Engineer: The target is Immunity protein 51 from Chryseobacterium: MEYNFNELLLPDDIFEIVQEEGFWETDEYAPFFIEINFVKGDTEEGDFLFSVQFDPGSSEFEQSNIFISSRGYEQNGYGWAEFLATELQRCSPQTFESLEFDPEAETCSIATVSKDAFHIMLECLQNIFRNIRISQN

The starting minibinder is: HRRFRRPGLSLRRRIGIKYRRVMRKYRRLVRAIEEARGRPATDADRAEVVSNDDAFRGSMRALLAVIAQ

Folding the sequences together gives this model.
């Protein structure tokens, strides 16, 4: 399983779209889903919430689930949140401080109001999943 | 073990996010059926997703929990 977030392309008018529609979303980076929400008034830290989400139960994560299970994590959104929080804290402690997690049993979701932190977090995720793939071969 | 920092969002925004999670799972599962069966989804195919799929039902429970707050 390989993921490339280095080519994350946002529409030129993305913030106008999000302000007008309340959100913007894309599945172009499947199996990951990217979403931007307009959150002005809910937080003092920013007006836009950038998130990445995935469903651990989908077939694309079967081998990755085996990996995190071997490390003692549940193969669900909560176990993935625990595992990724640990790995993201190692990858970038400063970025991790701005990350917010909203797991469900069937979804892992990571978000931040900082566009810069979001890009760094996505880069960390790419490396984490690459390392999982390498370790299983 | 780890306590997560969760987004501090208004109820309306939380409902919207959870609703979109439900709809994304639904659409993906219906697409998978269409690919596996080589035809457009029928009403019966769509009912199968709603009734039987654990991931769809899990996301629905999360949405309903937010609505009940």

Analyst: None of these binders has been made or tested, so every structure and binding effect is a prediction.

Engineer: Will the target be bound less tightly after mutating the binder's arginine 6 to glutamate and arginine 31 to isoleucine?

Analyst: No, about equally tightly, by prediction. Position 6 loses its salt bridge to target Asp102, which suggests that bridge is dispensable, while position 31 has no stable contact either way. The starting design stays.

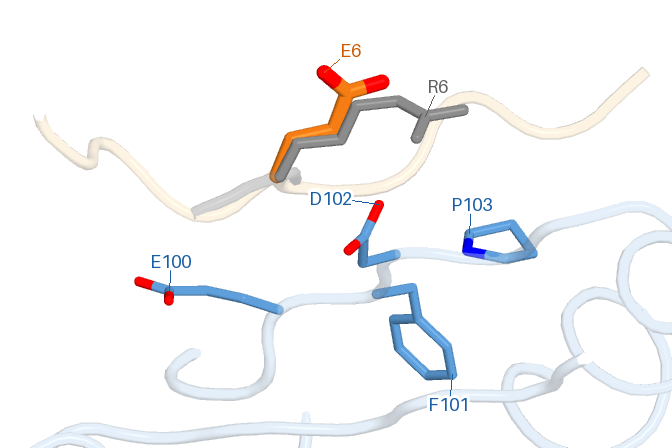
Arginine 6 to glutamate near target Glu100, Phe101 and Asp102, with the old side chain gray, the new one orange and target residues blue. Throughout, dashed lines are the polar contacts of just the one model drawn; the text goes by what most predictions agree on, which may be fewer bonds.

Engineer: In what direction, if any, would isoleucine 17 to phenylalanine and alanine 55 to glycine move binding?

Analyst: Downward, in the prediction. Position 17 packs against target Glu35 instead of Asn37, and Gly55 only grazes target Glu106, where alanine rested. Glycine may also loosen the binder's third helix.

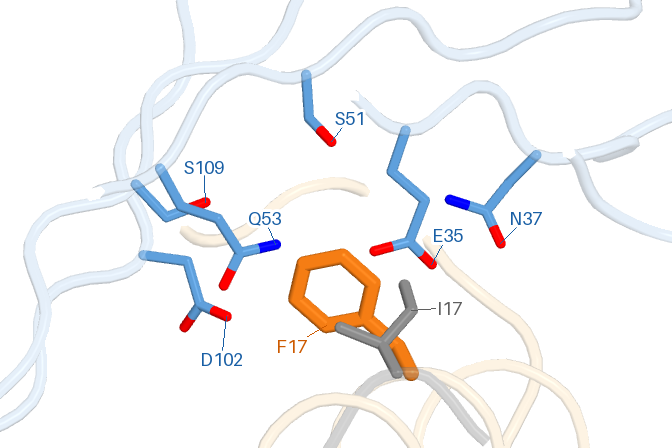
Isoleucine 17 to phenylalanine, with target Glu35 and Asn37.

Engineer: Would you expect arginine 2 to histidine and serine 59 to threonine to help the binder engage the target?

Analyst: No, they should hinder it. His2, in the binder's opening loop, hydrogen-bonds to target Thr86 instead of Gln89, and Thr59 makes no lasting contact. Binder Lys25 also loses its bonds to target Asp55 and Thr107, which may contribute.

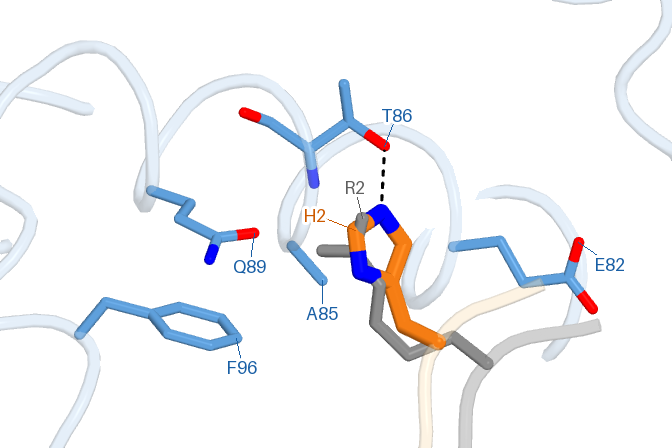
Arginine 2 to histidine, with target Ala85, Thr86 and Gln89.

Engineer: Will the target be bound less tightly after arginine 13 to phenylalanine and alanine 55 to leucine?

Analyst: Yes, far less tightly, as modelled. Arg13, on the first helix, hydrogen-bonds to the target backbone and forms a salt bridge with target Asp42. Phenylalanine offers only packing, while Leu55 still lies against target Glu106. Either larger hydrophobic group could fit poorly.

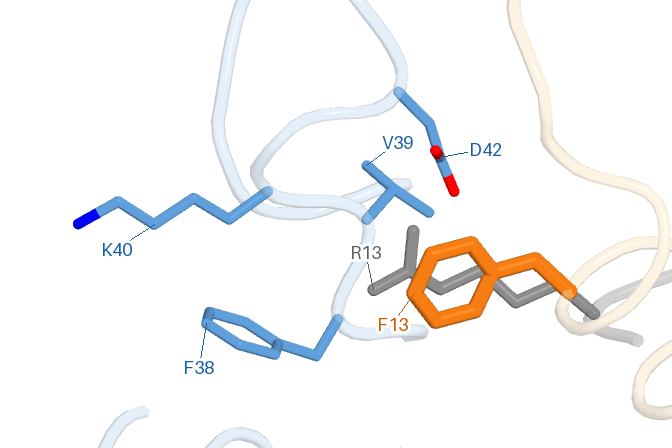
Arginine 13 to phenylalanine, with target Phe38, Val39, Lys40 and Asp42.

Engineer: In what direction, if any, would proline 7 to glycine and serine 10 to tyrosine move binding?

Analyst: Sharply downward, by prediction. Gly7 gives up proline's packing against target Glu100, and Tyr10 replaces hydrogen bonds to target Asp42 with packing. The binder shifts, perhaps because its loop is more flexible and less well anchored.

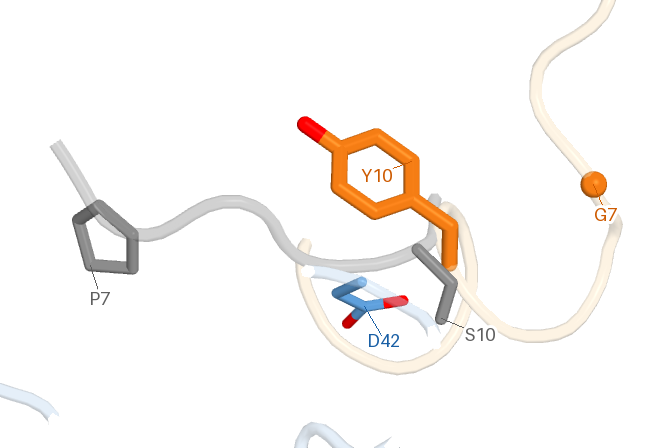
Proline 7 to glycine and serine 10 to tyrosine, with target Asp42 and the old binder overlaid on the new pose.

Engineer: Would you expect isoleucine 17 to phenylalanine and arginine 20 to phenylalanine to help engagement?

Analyst: No, they should hinder it greatly. This candidate cannot be placed reliably, so its contacts are unknown. Phenylalanine cannot reproduce Arg20's salt bridge to target Glu35 or hydrogen bond to target Asn37, a plausible cost.

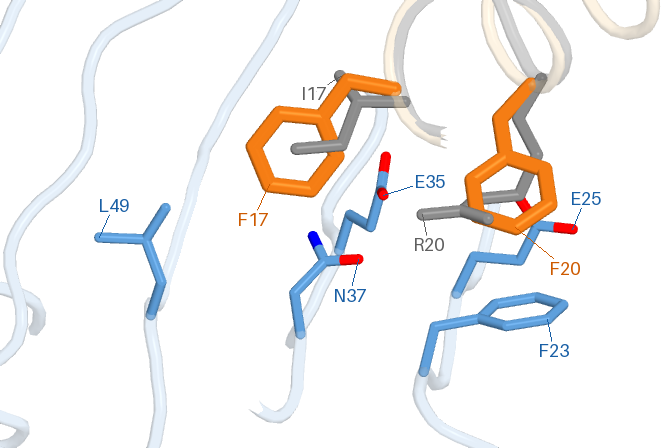
Arginine 20 and isoleucine 17 to phenylalanine, overlaid on the earlier pose, with target Phe23, Glu35 and Asn37.

Engineer: Will the target be bound less tightly after arginine 6 to valine, leucine 9 to alanine and arginine 21 to leucine?

Analyst: Yes, predicted binding is much weaker. Arg21 bonds to target Gln53, Asp102, Glu104 and Ser109, whereas leucine retains only the packing against target Thr107. That network probably matters, but Val6 also loses a salt bridge and Ala9 loses hydrophobic packing.

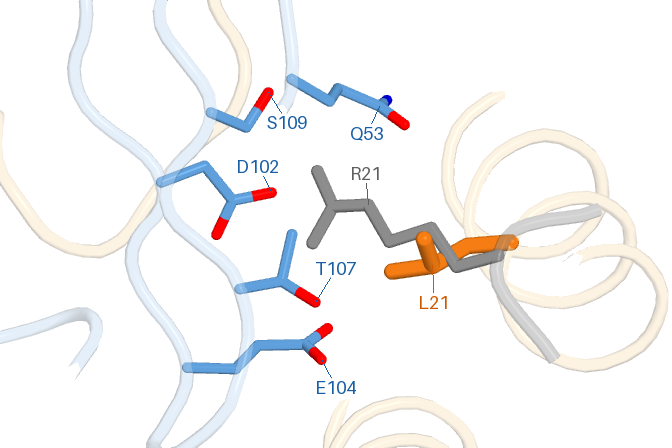
Arginine 21 to leucine, with target Gln53, Asp102, Glu104 and Thr107.

Engineer: Which way, if any, would arginine 2 to aspartate, isoleucine 17 to methionine and lysine 25 to tyrosine move binding?

Analyst: Downward, as computed. Asp2 lets go of the target, while Met17 still meets target Asn37. Tyr25 keeps lysine's packing but loses its bonds to target Asp55 and Thr107. Less positive charge probably suits this acidic surface poorly here.

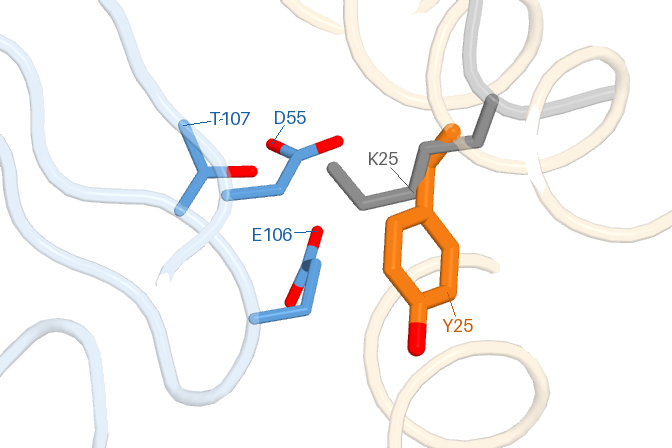
Lysine 25 to tyrosine, with target Asp55, Glu106 and Thr107.

Engineer: Would you expect arginine 13 to methionine and arginine 24 to aspartate to help engagement?

Analyst: No, predicted engagement seems unaffected. Met13 keeps packing against target Val39 and Asp42 without arginine's polar bonds, and Asp24 puts negative charge beside target Glu25 and Glu35, formerly salt-bridge partners. New contacts appear elsewhere, but they don't clearly explain this tolerance. The starting design remains the best design so far.

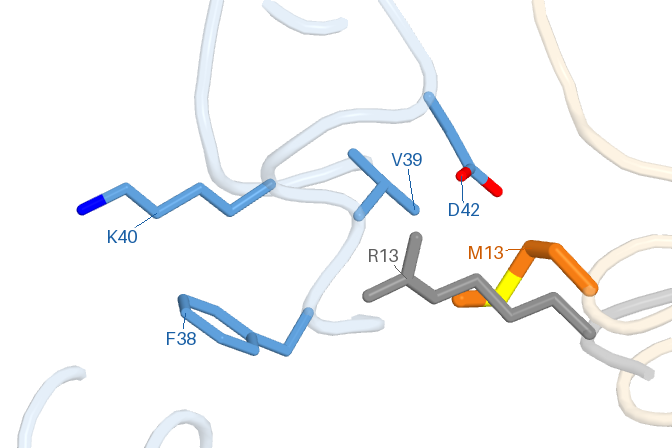
Arginine 13 to methionine, with target Val39 and Asp42.

Engineer: Will the target be bound less tightly after leucine 9 to alanine and arginine 28 to tyrosine?

Analyst: Yes, less tightly, by prediction. Alanine seems too short to cover target Val39 and Leu49 as leucine does, and Tyr28 forfeits a salt bridge to target Asp55.

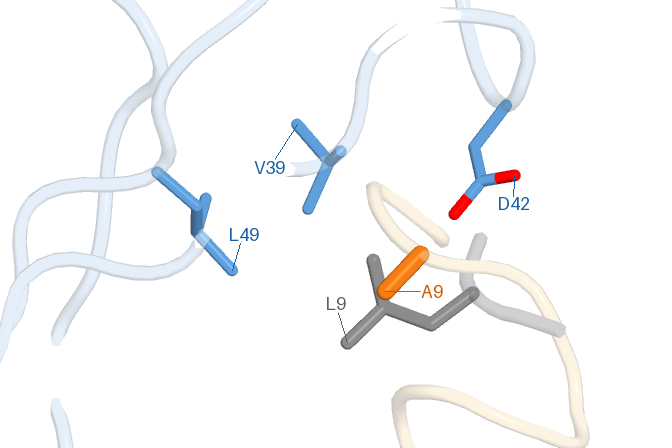
Leucine 9 to alanine, with target Val39, Asp42 and Leu49.

Engineer: In what direction, if any, would arginine 2 to isoleucine, proline 7 to aspartate and arginine 20 to proline move binding?

Analyst: Downward, as modelled. Ile2 settles against target Glu82, Ala85 and Phe101, but binder Phe4 loses much of its packing there. Asp7 leaves target Glu100. Pro20 loses arginine's polar bonds and may distort the first helix.

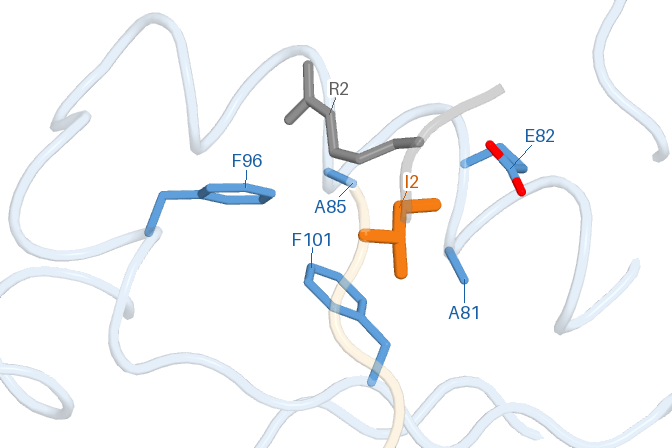
Arginine 2 to isoleucine, with target Glu82, Ala85 and Phe101 and the old binder overlaid on the new pose.

Engineer: Would you expect phenylalanine 4 to tyrosine, arginine 24 to asparagine and lysine 25 to arginine to help engagement?

Analyst: No, they should hinder it. Tyr4 trades target Glu82 and Ala85 for Pro103. Asn24 makes a hydrogen bond to target Glu25 in place of arginine's salt bridges, and Arg25 keeps lysine's polar bonds but not its packing. Since losing Arg24 is tolerated in another candidate, the other mutations may matter more.

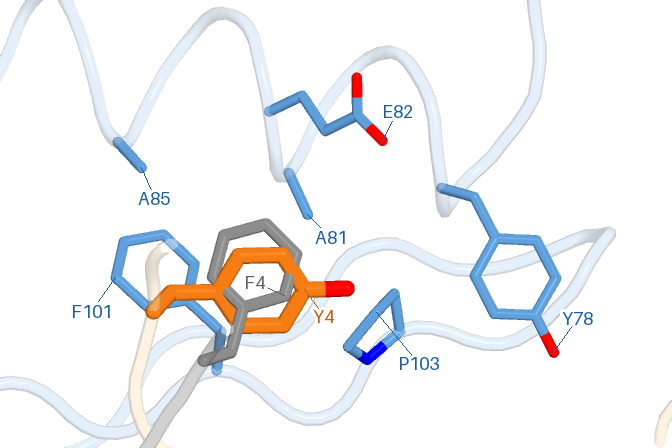
Phenylalanine 4 to tyrosine, with target Ala81, Phe101 and Pro103.

Engineer: Will the target be bound less tightly after arginine 3 to asparagine and serine 51 to asparagine?

Analyst: No, more tightly, by prediction. Neither position, in the loop and second helix respectively, holds the target before or after. Binder Pro7 gains packing against target Leu49, but the contacts offer no direct explanation. This becomes the best design so far, and both mutations carry forward.

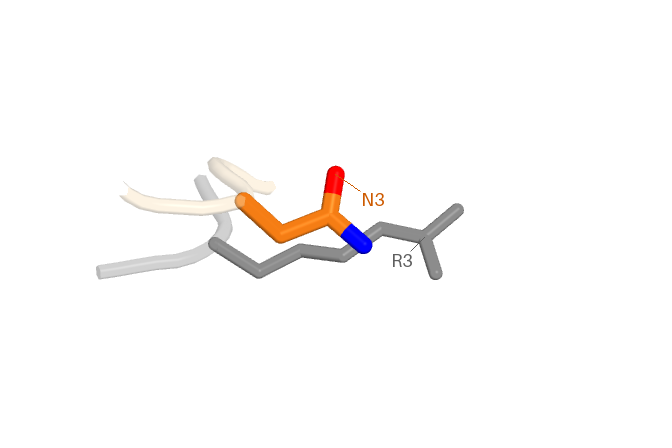
Arginine 3 to asparagine, with no target residue near enough to draw.

Engineer: From there, which way, if any, would arginine 5 to methionine, proline 7 to alanine and arginine 13 to glutamate move binding?

Analyst: Downward, in the prediction. Met5 loses salt bridges to target Glu45 and Glu100, Ala7 loses proline's packing, and Glu13 cannot pair with target Asp42. The binder shifts, possibly from these combined losses.

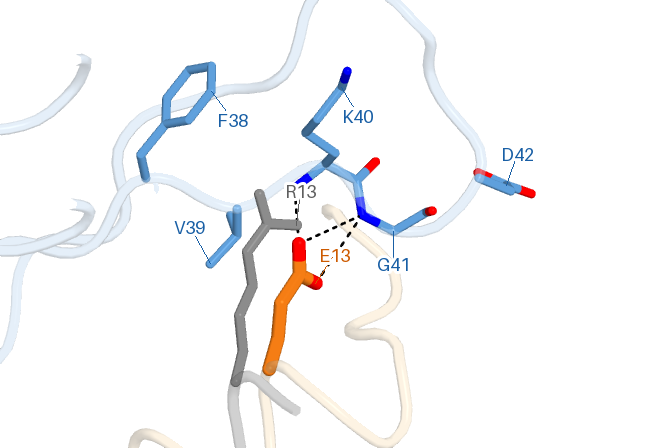
Arginine 13 to glutamate, with target Val39, Lys40, Gly41 and Asp42.

Engineer: Would you expect alanine 55 to methionine, arginine 57 to methionine and alanine 62 to asparagine to help engagement?

Analyst: Yes, they should help. All sit on the third helix. Met55 packs against target Gly57 instead of Glu106, and position 57 stays off the interface. Asn62 keeps alanine's packing and adds hydrogen bonds to target Glu104 and Glu106. Its amide plausibly suits those carboxylates, though no mutation is isolated. All three join the best design so far.

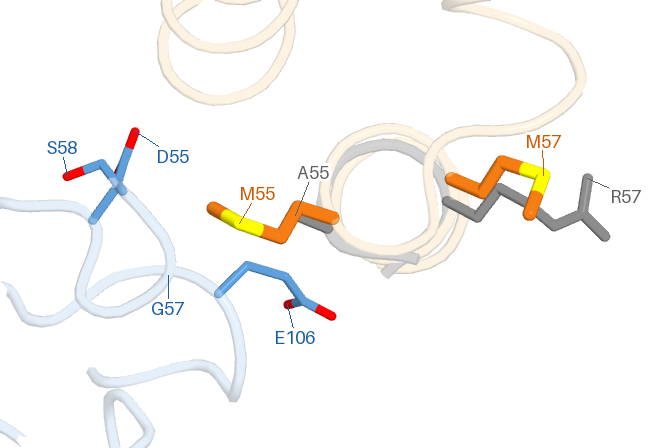
Alanine 55 and arginine 57 to methionine, with target Gly57 and Glu106.

Engineer: Will the target then be bound less tightly after isoleucine 17 to valine, arginine 20 to lysine and serine 59 to proline?

Analyst: Yes, far less tightly, as computed. Val17 and Lys20 both lose target Asn37, although lysine keeps the salt bridge to target Glu35. Pro59 rests against target Glu106 but may disrupt the third helix.

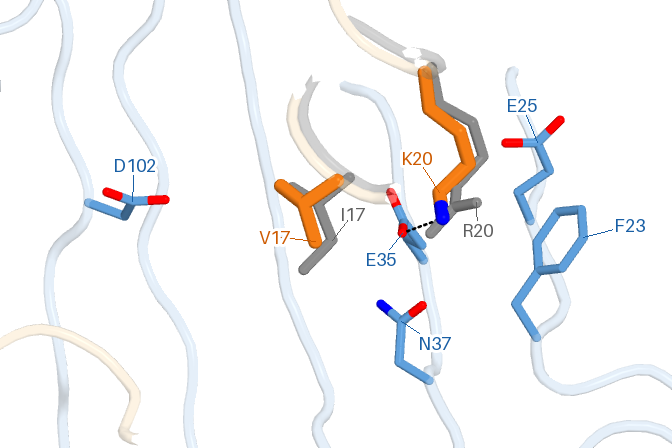
Arginine 20 to lysine and isoleucine 17 to valine, with target Phe23, Glu35 and Asn37.

Engineer: In what direction, if any, would arginine 13 to glutamine, glycine 58 to alanine and asparagine 62 to serine move binding?

Analyst: Steeply downward, by prediction. Gln13 retains only a hydrogen bond to the backbone of target Phe38, and Ser62 only its bond to target Glu104. Ala58's new packing against target Glu106 apparently fails to compensate.

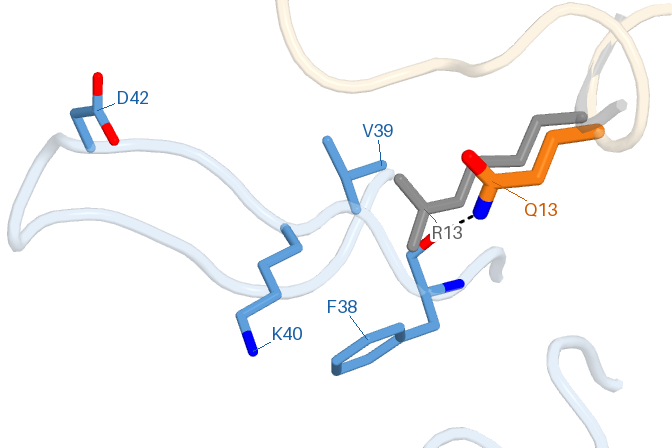
Arginine 13 to glutamine, with target Phe38, Val39 and Asp42.

Engineer: Would you expect arginine 2 to glutamine, lysine 25 to asparagine and asparagine 62 to valine to help engagement?

Analyst: No, they should hinder it severely. Gln2 leaves target Glu82, Asn25 scarcely reaches target Asp55 and Glu106, and Val62 meets target Glu104 without hydrogen bonding. That acidic patch is probably left short of partners.

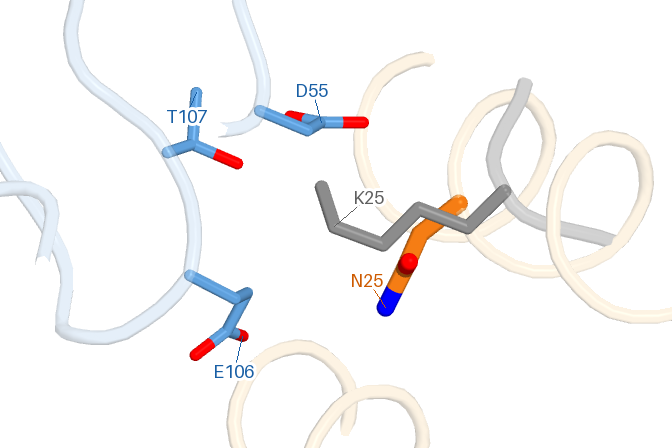
Lysine 25 to asparagine, with target Asp55, Glu106 and Thr107.

Engineer: Will the target be bound less tightly after alanine 32 to leucine and valine 50 to alanine?

Analyst: Yes, less tightly, as modelled. Neither position has a stable target contact before or after, yet binder Arg28 loses its salt bridge to target Asp55. Altered packing between the binder's helices could be responsible.

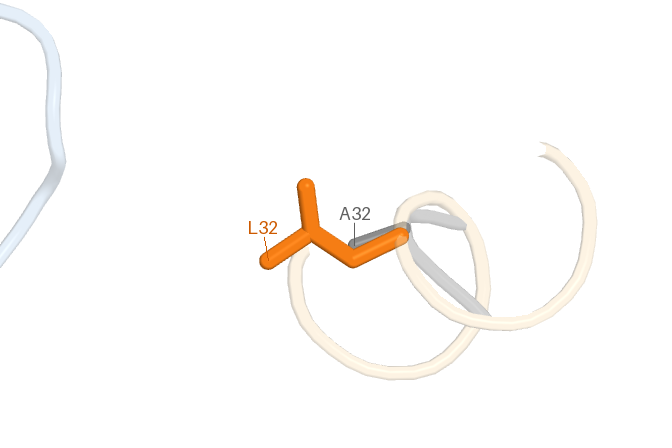
Alanine 32 to leucine, with no target residue near enough to draw.

Engineer: Which design is best overall?

Analyst: The one carrying Asn3, Asn51, Met55, Met57 and Asn62, predicted to bind far better than the start: HRNFRRPGLSLRRRIGIKYRRVMRKYRRLVRAIEEARGRPATDADRAEVVNNDDMFMGSMRNLLAVIAQ

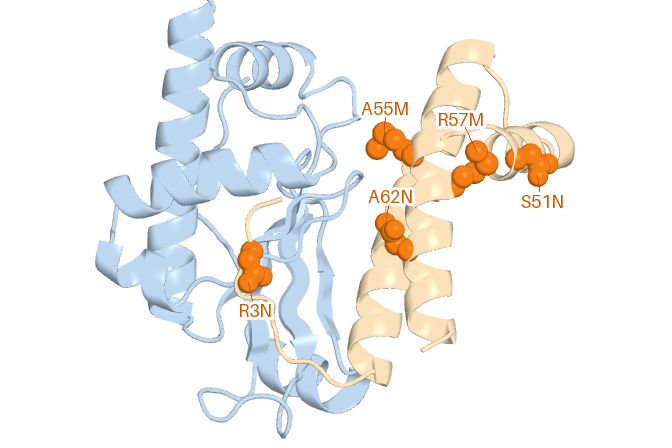
The final complex, with the target pale blue, the binder pale orange and side chains that differ from the start as orange spheres.

Engineer: What does this target want from a binder?

Analyst: The predictions favor a first helix presenting long, positive side chains to the acidic surface: Arg20 to target Glu35, Lys18 and Arg21 to target Asp102 and Glu104, and Lys25 and Arg28 to target Asp55. Not every charge seems necessary, since candidates lacking Arg6, or both Arg13 and Arg24, can hold level. At position 13, however, only the candidate with methionine does so.

In the binder's loop, they favor hydrophobic packing from Phe4, Pro7 and Leu9, with Arg5 pairing with target Glu100 and Ser10 hydrogen-bonding to target Asp42. On the third helix, they favor Met55 and Met57 together with a hydrogen-bonding Asn62.

They disfavor aromatic replacements along the first helix, prolines within helices, and shorter side chains at positions 9, 21 and 25. Because every candidate combines mutations, each preference for a single position remains an inference.